Designing a minibinder for a PemK/MazF family toxin

The target is a type II toxin-antitoxin system PemK/MazF family toxin from a Bacillota bacterium.

Target sequence: MKGKKMMKINKGSIYYTNMVQNEKNSTPVLVIQNNIGNEINSTTIITPIIEKEYKGKRKITHIELESLKNIRPNSIVCLEQIRTINKSELHGFVCMLKEREIRKIDKAIKISLGLN

Starting binder sequence: DYLKALRELYDQARRANGELFQRLKAVGPDEAAARAIVAEFKREMLRFLQSKFSPEETRQQAEQADQSFDFSLSNHLAAQAQ

A model of the two together, with the target as the first chain:
């Protein structure tokens, strides 16, 4: 019961999922739901990470990630595509963002949703 | 050249994690089978890393890959016990 069943899903962590439309490969997603929700609910809230070089203008909702720099340069959190998924659809832990990155993401979420 | 190797590792890790997820679903609640599959994926990733990276980098990347595969195993087993 301790070990494997005790691995929690944490806000600020990146996992893979197969929930990207028309994709066979896993796609990285960032968990943005608070940890109380992550513990209690069967679902969590995620936003996709763009893995390919983005050639359009950068938006205020596009946040570059230092934590993925070695995996894929120019990885960007895309806050326009927030969605809810079942926790069982998450696989493959990638990394945990640093606190300053999480704060930057939280600030960008507030802006994206028109919150203060 | 090093950046090419990282790019190839990213693609390999992404494919491996997706395949592991599918293989784990197929064995359902059979924990022994699930653990054997994860061990197989860890060995295959280690061989890939050894072919592309120095011993020190291989060790670091293997630790990260093992954490990723272990999460998938743990999440799978928790979902089966639900």
């Amino acid at each position: 019961m301790k070990g494997k069943k005790m691995m929690k899903i944490n806000k600020g962590s990146i996992y893979y999922t197969n929930m990207v439309q028309n994709e066979k490969n896993s796609t990285p997603v960032l968990v943005i739901q608070n940890n109380i929700g992550n513990e209690i609910n069967s679902t969590t809230i995620i936003t996709p990470i763009i893995e390919k070089e983005y050639k359009g203008k950068r938006k205020i909702t596009h946040i570059e990630l230092e934590s993925l720099k070695n995996i894929r340069p120019n990885s960007i959190v895309c806050l326009e595509q927030i969605r809810t998924i079942n926790k069982s659809e998450l696989h493959g832990f990638v990394c945990m963002l640093k606190e300053r990155e999480i704060r930057k993401i939280d600030k960008a979420i507030k802006i994206s949703l028109g919150l203060n | 050249d090093y950046l090419k190797a990282l790019r190839e590792l990213y693609d390999q890790a992404r494919r491996a994690n997706g395949e592991l997820f599918q293989r784990l679903k197929a064995v359902g609640p059979d924990e022994a089978a699930a653990r054997a599959i994860v061990a197989e994926f860890k060995r295959e990733m280690l061989r890939f890393l050894q072919s592309k990276f120095s011993p020190e980098e291989t060790r670091q990347q293997a630790e990260q890959a093992d954490q990723s595969f272990d999460f998938s195993l743990s999440n799978h087993l928790a979902a089966q016990a639900q």

All structures and changes in binding described here are computed predictions, not measurements.

How does the F71M variant fare against the target compared with the starting binder, our first parent sequence? Prediction: it fares worse. Phe71, in the binder's third helix, lies against target Met7, Ile9, Tyr15 and the stretch from Leu90 to Phe93. Methionine keeps only Met7, and nearby hydrogen bonds to the target backbone disappear. A flexible chain probably fills this largely nonpolar site less well than a broad ring, and Phe71 stays.

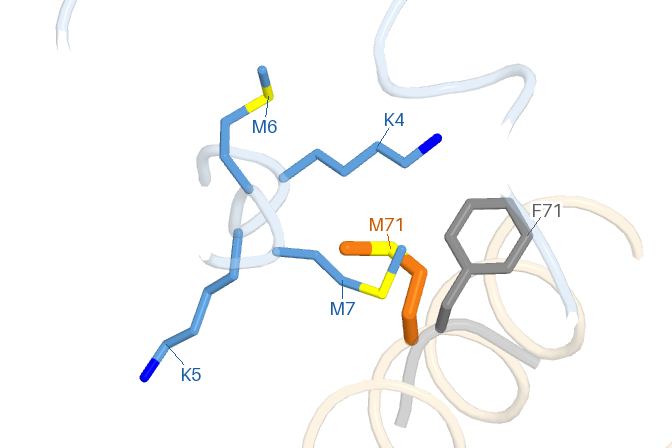
F71M near target Lys4 to Met7, with the old binder laid onto the new pose, the old side chain gray, the new one orange and target residues blue. Dashes in these pictures mark polar contacts in a single prediction; the description keeps to bonds found in a majority of the models.

Is binding enhanced by N75A? Prediction: no, it is greatly diminished. Asn75, a turn along from binder Phe71, hydrogen-bonds to the backbone of target Lys87 and Leu90. Alanine's side chain cannot make such bonds, which may explain why the variant has no reliable modelled placement. It is dropped.

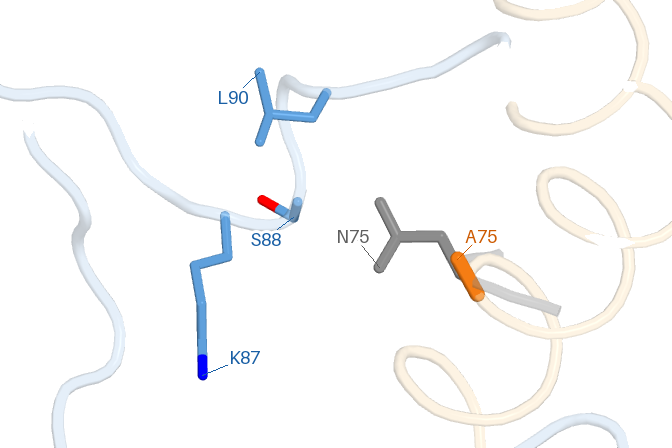
N75A laid onto the parent's pose, beside target Lys87, Ser88 and Leu90.

What happens to binding with Q67S? Prediction: it gets weaker. Gln67, in the binder's third helix, only grazes target Phe93. With serine the binder sits differently, and this position brushes target Met7 and Lys8 instead. Such faint contacts do not explain the shift, and Gln67 remains.

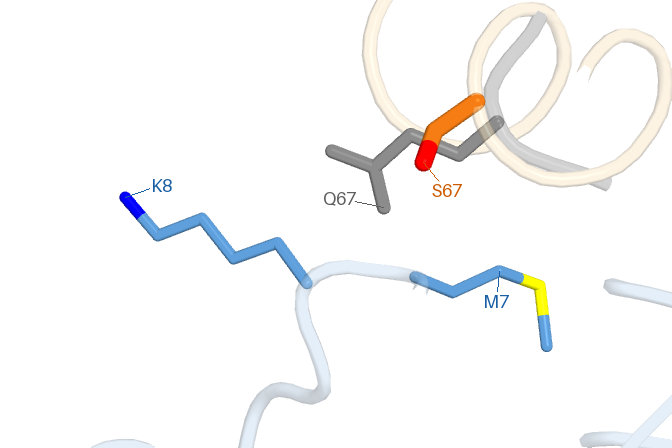
Q67S near target Met7 and Lys8, with the old binder laid onto the new pose.

Does the R7Y variant bind more tightly than the parent sequence? Prediction: yes, more tightly. Arg7, in the binder's first helix, has only a glancing contact with target Arg72. Tyrosine rests on target Pro73 and hydrogen-bonds to target Asn74. Binder Leu3 and Leu6 also settle on that proline, though binder Tyr10 and Arg14 lose their polar links to target Glu51. Closer packing against this loop may account for the gain in this setting, and R7Y is carried forward.

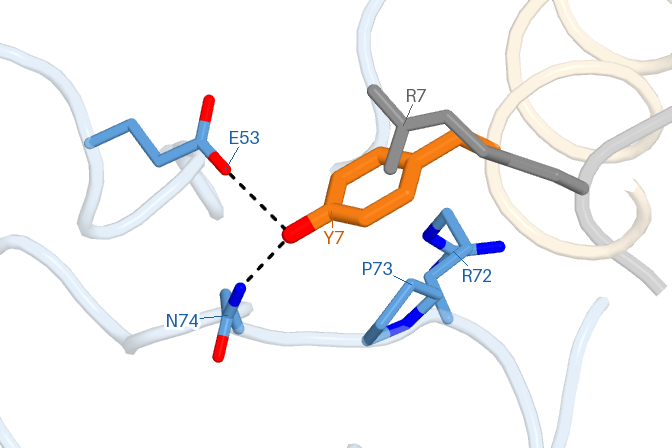
R7Y with target Glu53, Arg72, Pro73 and Asn74.

How does S74E compare with the new parent sequence? Prediction: it fares far worse. Ser74, in the binder's third helix, sits against target Met7, whereas the glutamate variant finds no dependable position on the target. That contact alone does not explain so large a loss. Serine stays.

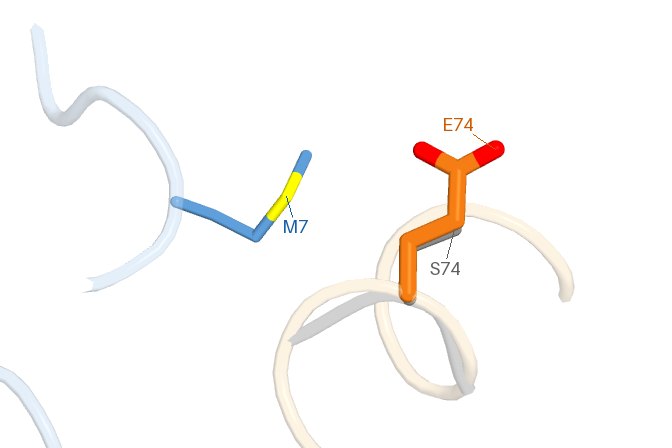
S74E laid onto the parent's pose, beside target Met7.

Does N17Y enhance binding? Prediction: no, it diminishes it. Asn17, in the binder's first helix, lies against target Tyr16. Tyrosine keeps that contact and reaches target Gly92, but binder Gly18 loses a backbone hydrogen bond to target Ser26, and binder Leu3 leaves target Pro73. Despite gains elsewhere, the larger ring may disturb how the helix sits, and it is not kept.

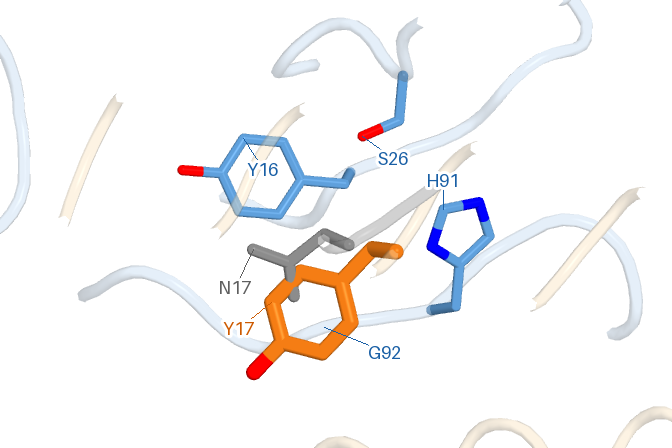
N17Y among target Tyr16, Ser26, His91 and Gly92.

What happens if we go with F71E? Prediction: binding gets much weaker. In this parent, binder Phe71 contacts target Met7, Tyr15, His91 and Phe93. With glutamate, no convincing complex emerges. Removing the ring and placing a charge among these side chains is probably costly, so phenylalanine is retained.

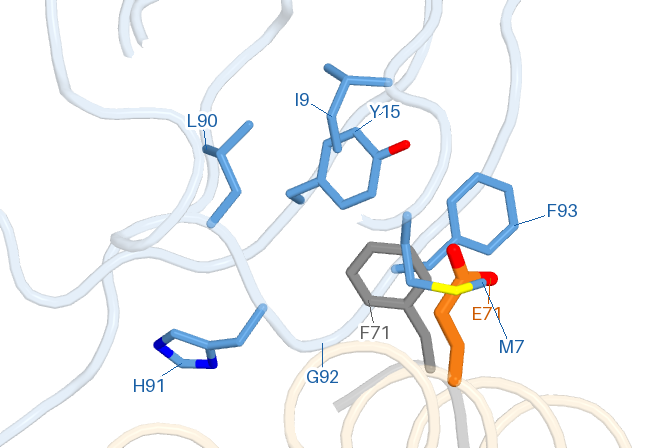
F71E laid onto the parent's pose, among target Met7, Ile9, Tyr15 and Leu90 to Phe93.

Does the N17E variant hold the target more tightly? Prediction: no, less tightly. Glutamate meets target Tyr16 just as asparagine does. Binder Arg14 loses touch with target Asn25, while the third helix gains contacts. These mixed changes give no clear cause, although a longer, charged side chain may suit the spot less well. Asn17 stays.

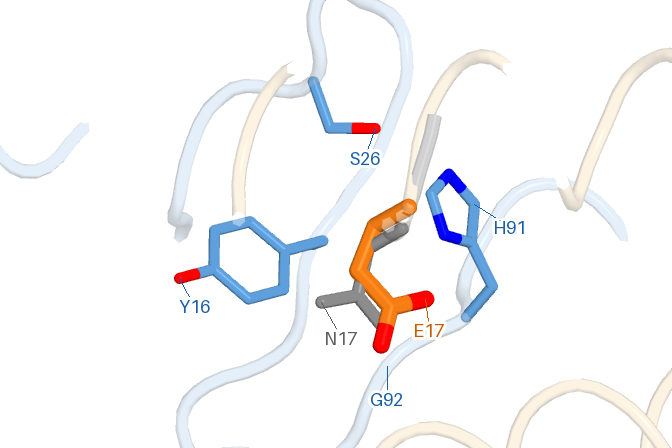
N17E among target Tyr16, Ser26, His91 and Gly92.

How does A13K fare against the parent sequence? Prediction: it fares better. At this position in the binder's first helix, alanine and lysine alike only skim target Tyr16, and elsewhere binder Ser74 eases away from target Met7. The contacts do not account for the improvement. A13K joins R7Y in the parent sequence.

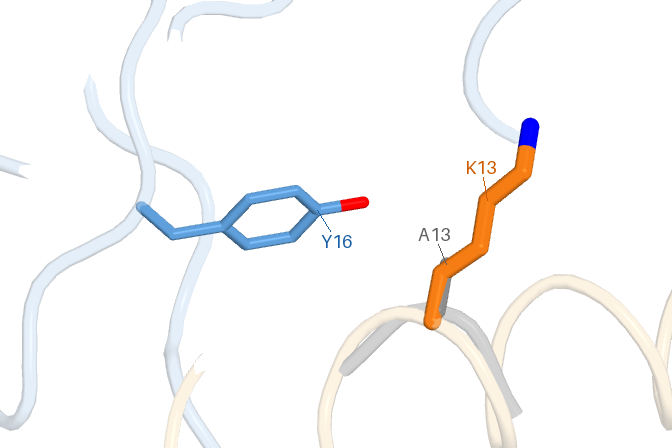
A13K beside target Tyr16.

Is binding enhanced by N17V? Prediction: no, it is sharply diminished. Valine keeps asparagine's contact with target Tyr16 and adds target His91 and Gly92. Binder Phe71 also touches more of the target, while binder Gln67 leaves target Phe93. More contact need not mean a better fit: valine branches close to the backbone, suits helices poorly and lacks asparagine's polar amide, any of which could matter. The variant is set aside.

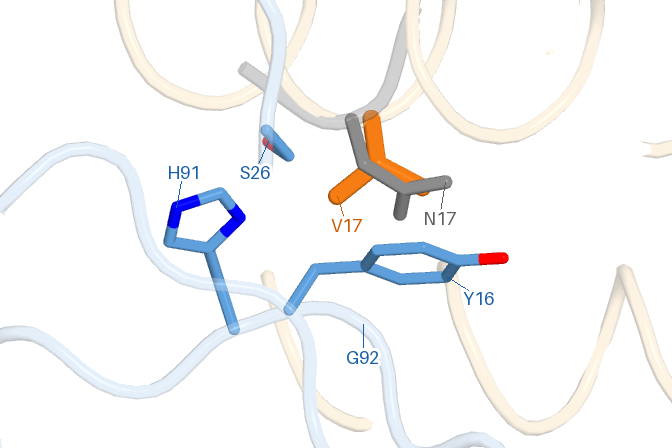
N17V among target Tyr16, Ser26, His91 and Gly92.

What does S74E do to binding now that the binder carries Lys13? Prediction: very little. Here serine only brushes target Met6 and Met7, and glutamate only brushes Met7. The earlier loss therefore seems not to reflect a general intolerance of glutamate at this position. With nothing gained, the parent sequence stands.

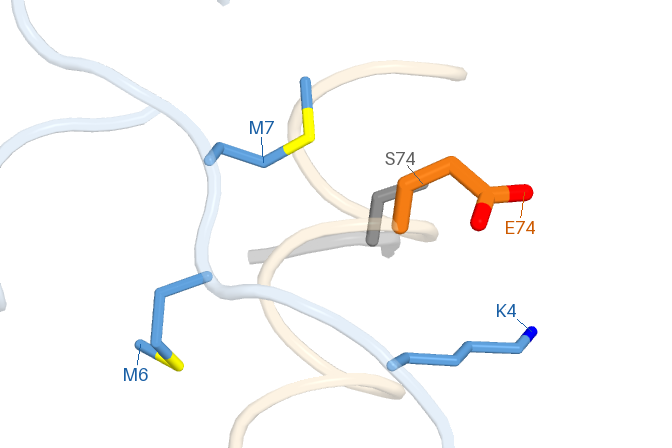
S74E near target Lys4, Met6 and Met7.

Does the N75Q variant bind more tightly? Prediction: yes, it does. In this parent, binder Asn75 rests on target Met7 and hydrogen-bonds to the backbone of target Leu90. Glutamine keeps both interactions and also bonds to the backbone of target Ser88, while binder Ser74 returns to target Met7. Unlike alanine, glutamine preserves the amide, and its extra reach plausibly helps. N75Q is carried forward.

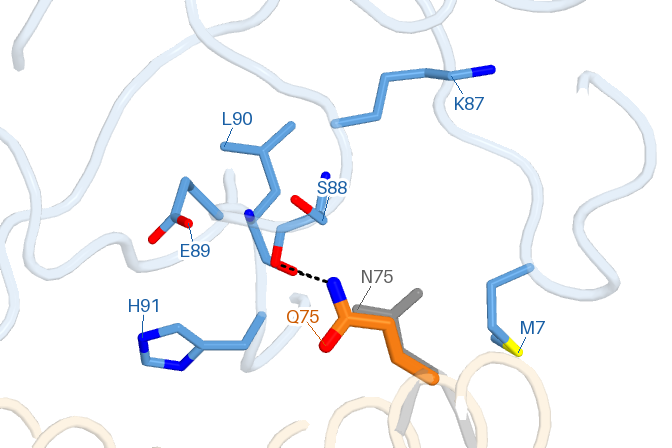
N75Q with target Met7 and Lys87 to His91.

How does Q67E compare with this parent sequence? Prediction: it fares about equally. Glutamine and glutamate both lie against target Phe93, though binder Gln75 loses its bond to target Ser88. Taken with the serine result, this suggests that length matters more than charge at binder position 67. Glutamine is retained.

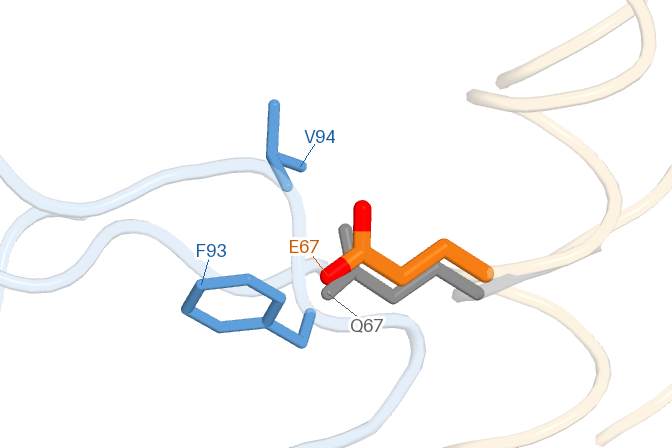
Q67E beside target Phe93 and Val94.

Does Y10H enhance binding? Prediction: no, it is essentially unaltered. Tyr10, in the binder's first helix, contacts target Ile71 and Arg72, while histidine keeps only Arg72. Binder Ser68 gains a hydrogen bond to the backbone of target Gly92, and binder Gln75 loses the one to target Ser88. A smaller ring appears sufficient but brings no advantage, so Tyr10 stays.

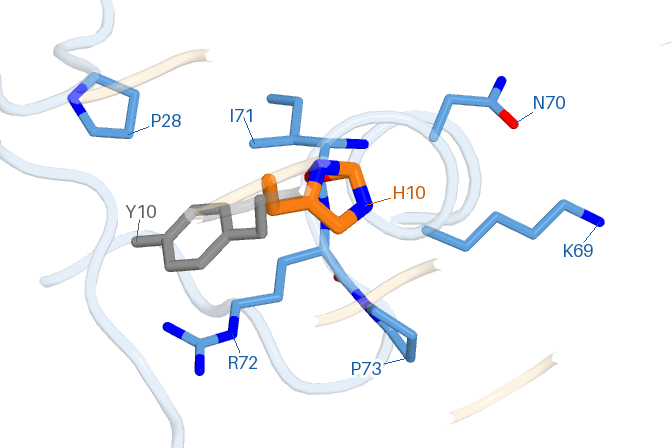
Y10H with target Pro28 and Lys69 to Pro73.

What happens to binding with S74E now that binder Gln75 is its neighbor? Prediction: it is roughly unchanged. Serine and glutamate both rest on target Met7, and binder Ser68 picks up a bond to the backbone of target Gly92. This parent appears to accommodate either side chain, and serine is kept.

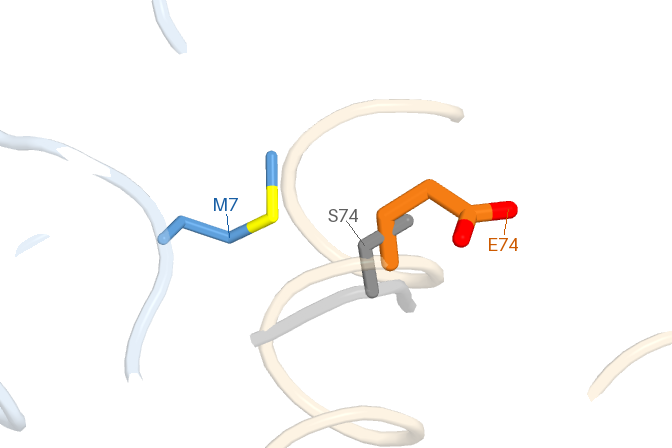
S74E beside target Met7.

Does the S72Q variant bind more tightly than the parent sequence? Prediction: no, far less tightly. Ser72, in the binder's third helix, hydrogen-bonds to the backbone of target Gly92. With glutamine, the binder cannot be placed with any confidence. The helix probably passes too close to this target loop to fit a longer side chain, and the replacement is dropped.

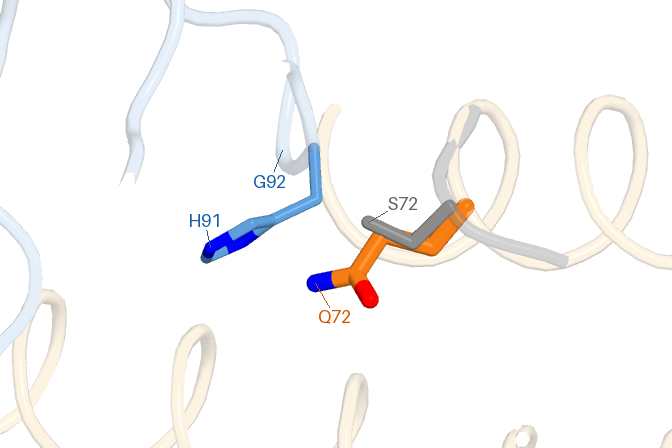
S72Q laid onto the parent's pose, beside target His91 and Gly92.

How does Y7R fare against the parent sequence? Prediction: about equally. Binder Tyr7 now rests on target Arg72, and restoring arginine brings like charges close together. Binder Ser68 gains a bond to target Gly92, while binder Gln75 loses its bond to target Ser88. Any repulsion seems to cost little, so tyrosine's earlier advantage apparently depends on the surrounding sequence. The parent is retained.

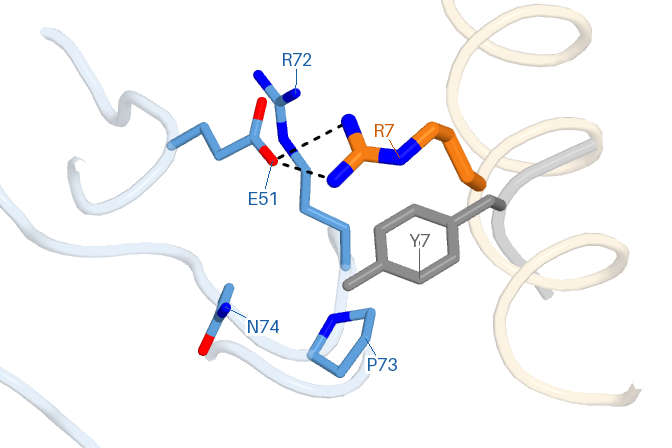
Y7R with target Glu51, Arg72, Pro73 and Asn74.

The best design overall carries R7Y, A13K and N75Q. It is predicted to bind far better than the starting binder, with a confidently modelled interface.

Final binder sequence: DYLKALYELYDQKRRANGELFQRLKAVGPDEAAARAIVAEFKREMLRFLQSKFSPEETRQQAEQADQSFDFSLSQHLAAQAQ

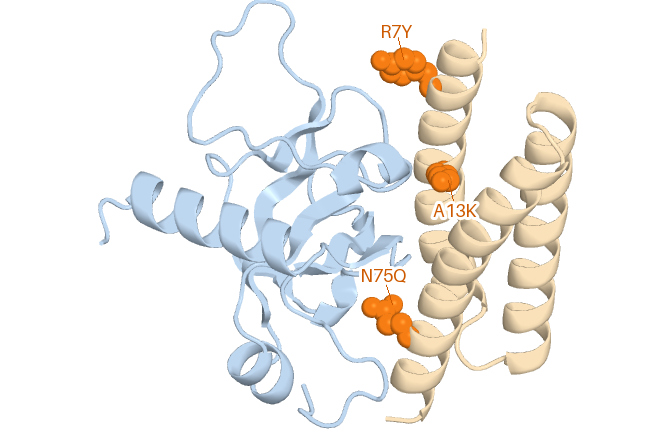
The whole final complex, with the target pale blue, the binder pale orange and the side chains that differ from the start as orange spheres.

The predictions favor a binder whose third helix fits closely against target Met7, Tyr15 and the stretch from Ser88 to Phe93. That means an aromatic phenylalanine at binder position 71, a small hydrogen-bonding serine at 72, and an amide at 75, preferably glutamine, to reach the target backbone. Binder position 67 does well with glutamine or glutamate against target Phe93, while 74 tolerates glutamate in the later designs without benefiting from it.

In the binder's first helix, the predictions favor asparagine at 17 against target Tyr16 and, for reasons the contacts do not reveal, lysine at 13. Binder Tyr7 and Tyr10 cover target Arg72, though arginine at 7 or histidine at 10 does about as well in the final design. The replacements to avoid, on these predictions, are methionine or glutamate at binder position 71, glutamine at 72, alanine at 75, serine at 67, and tyrosine, glutamate or especially valine at 17.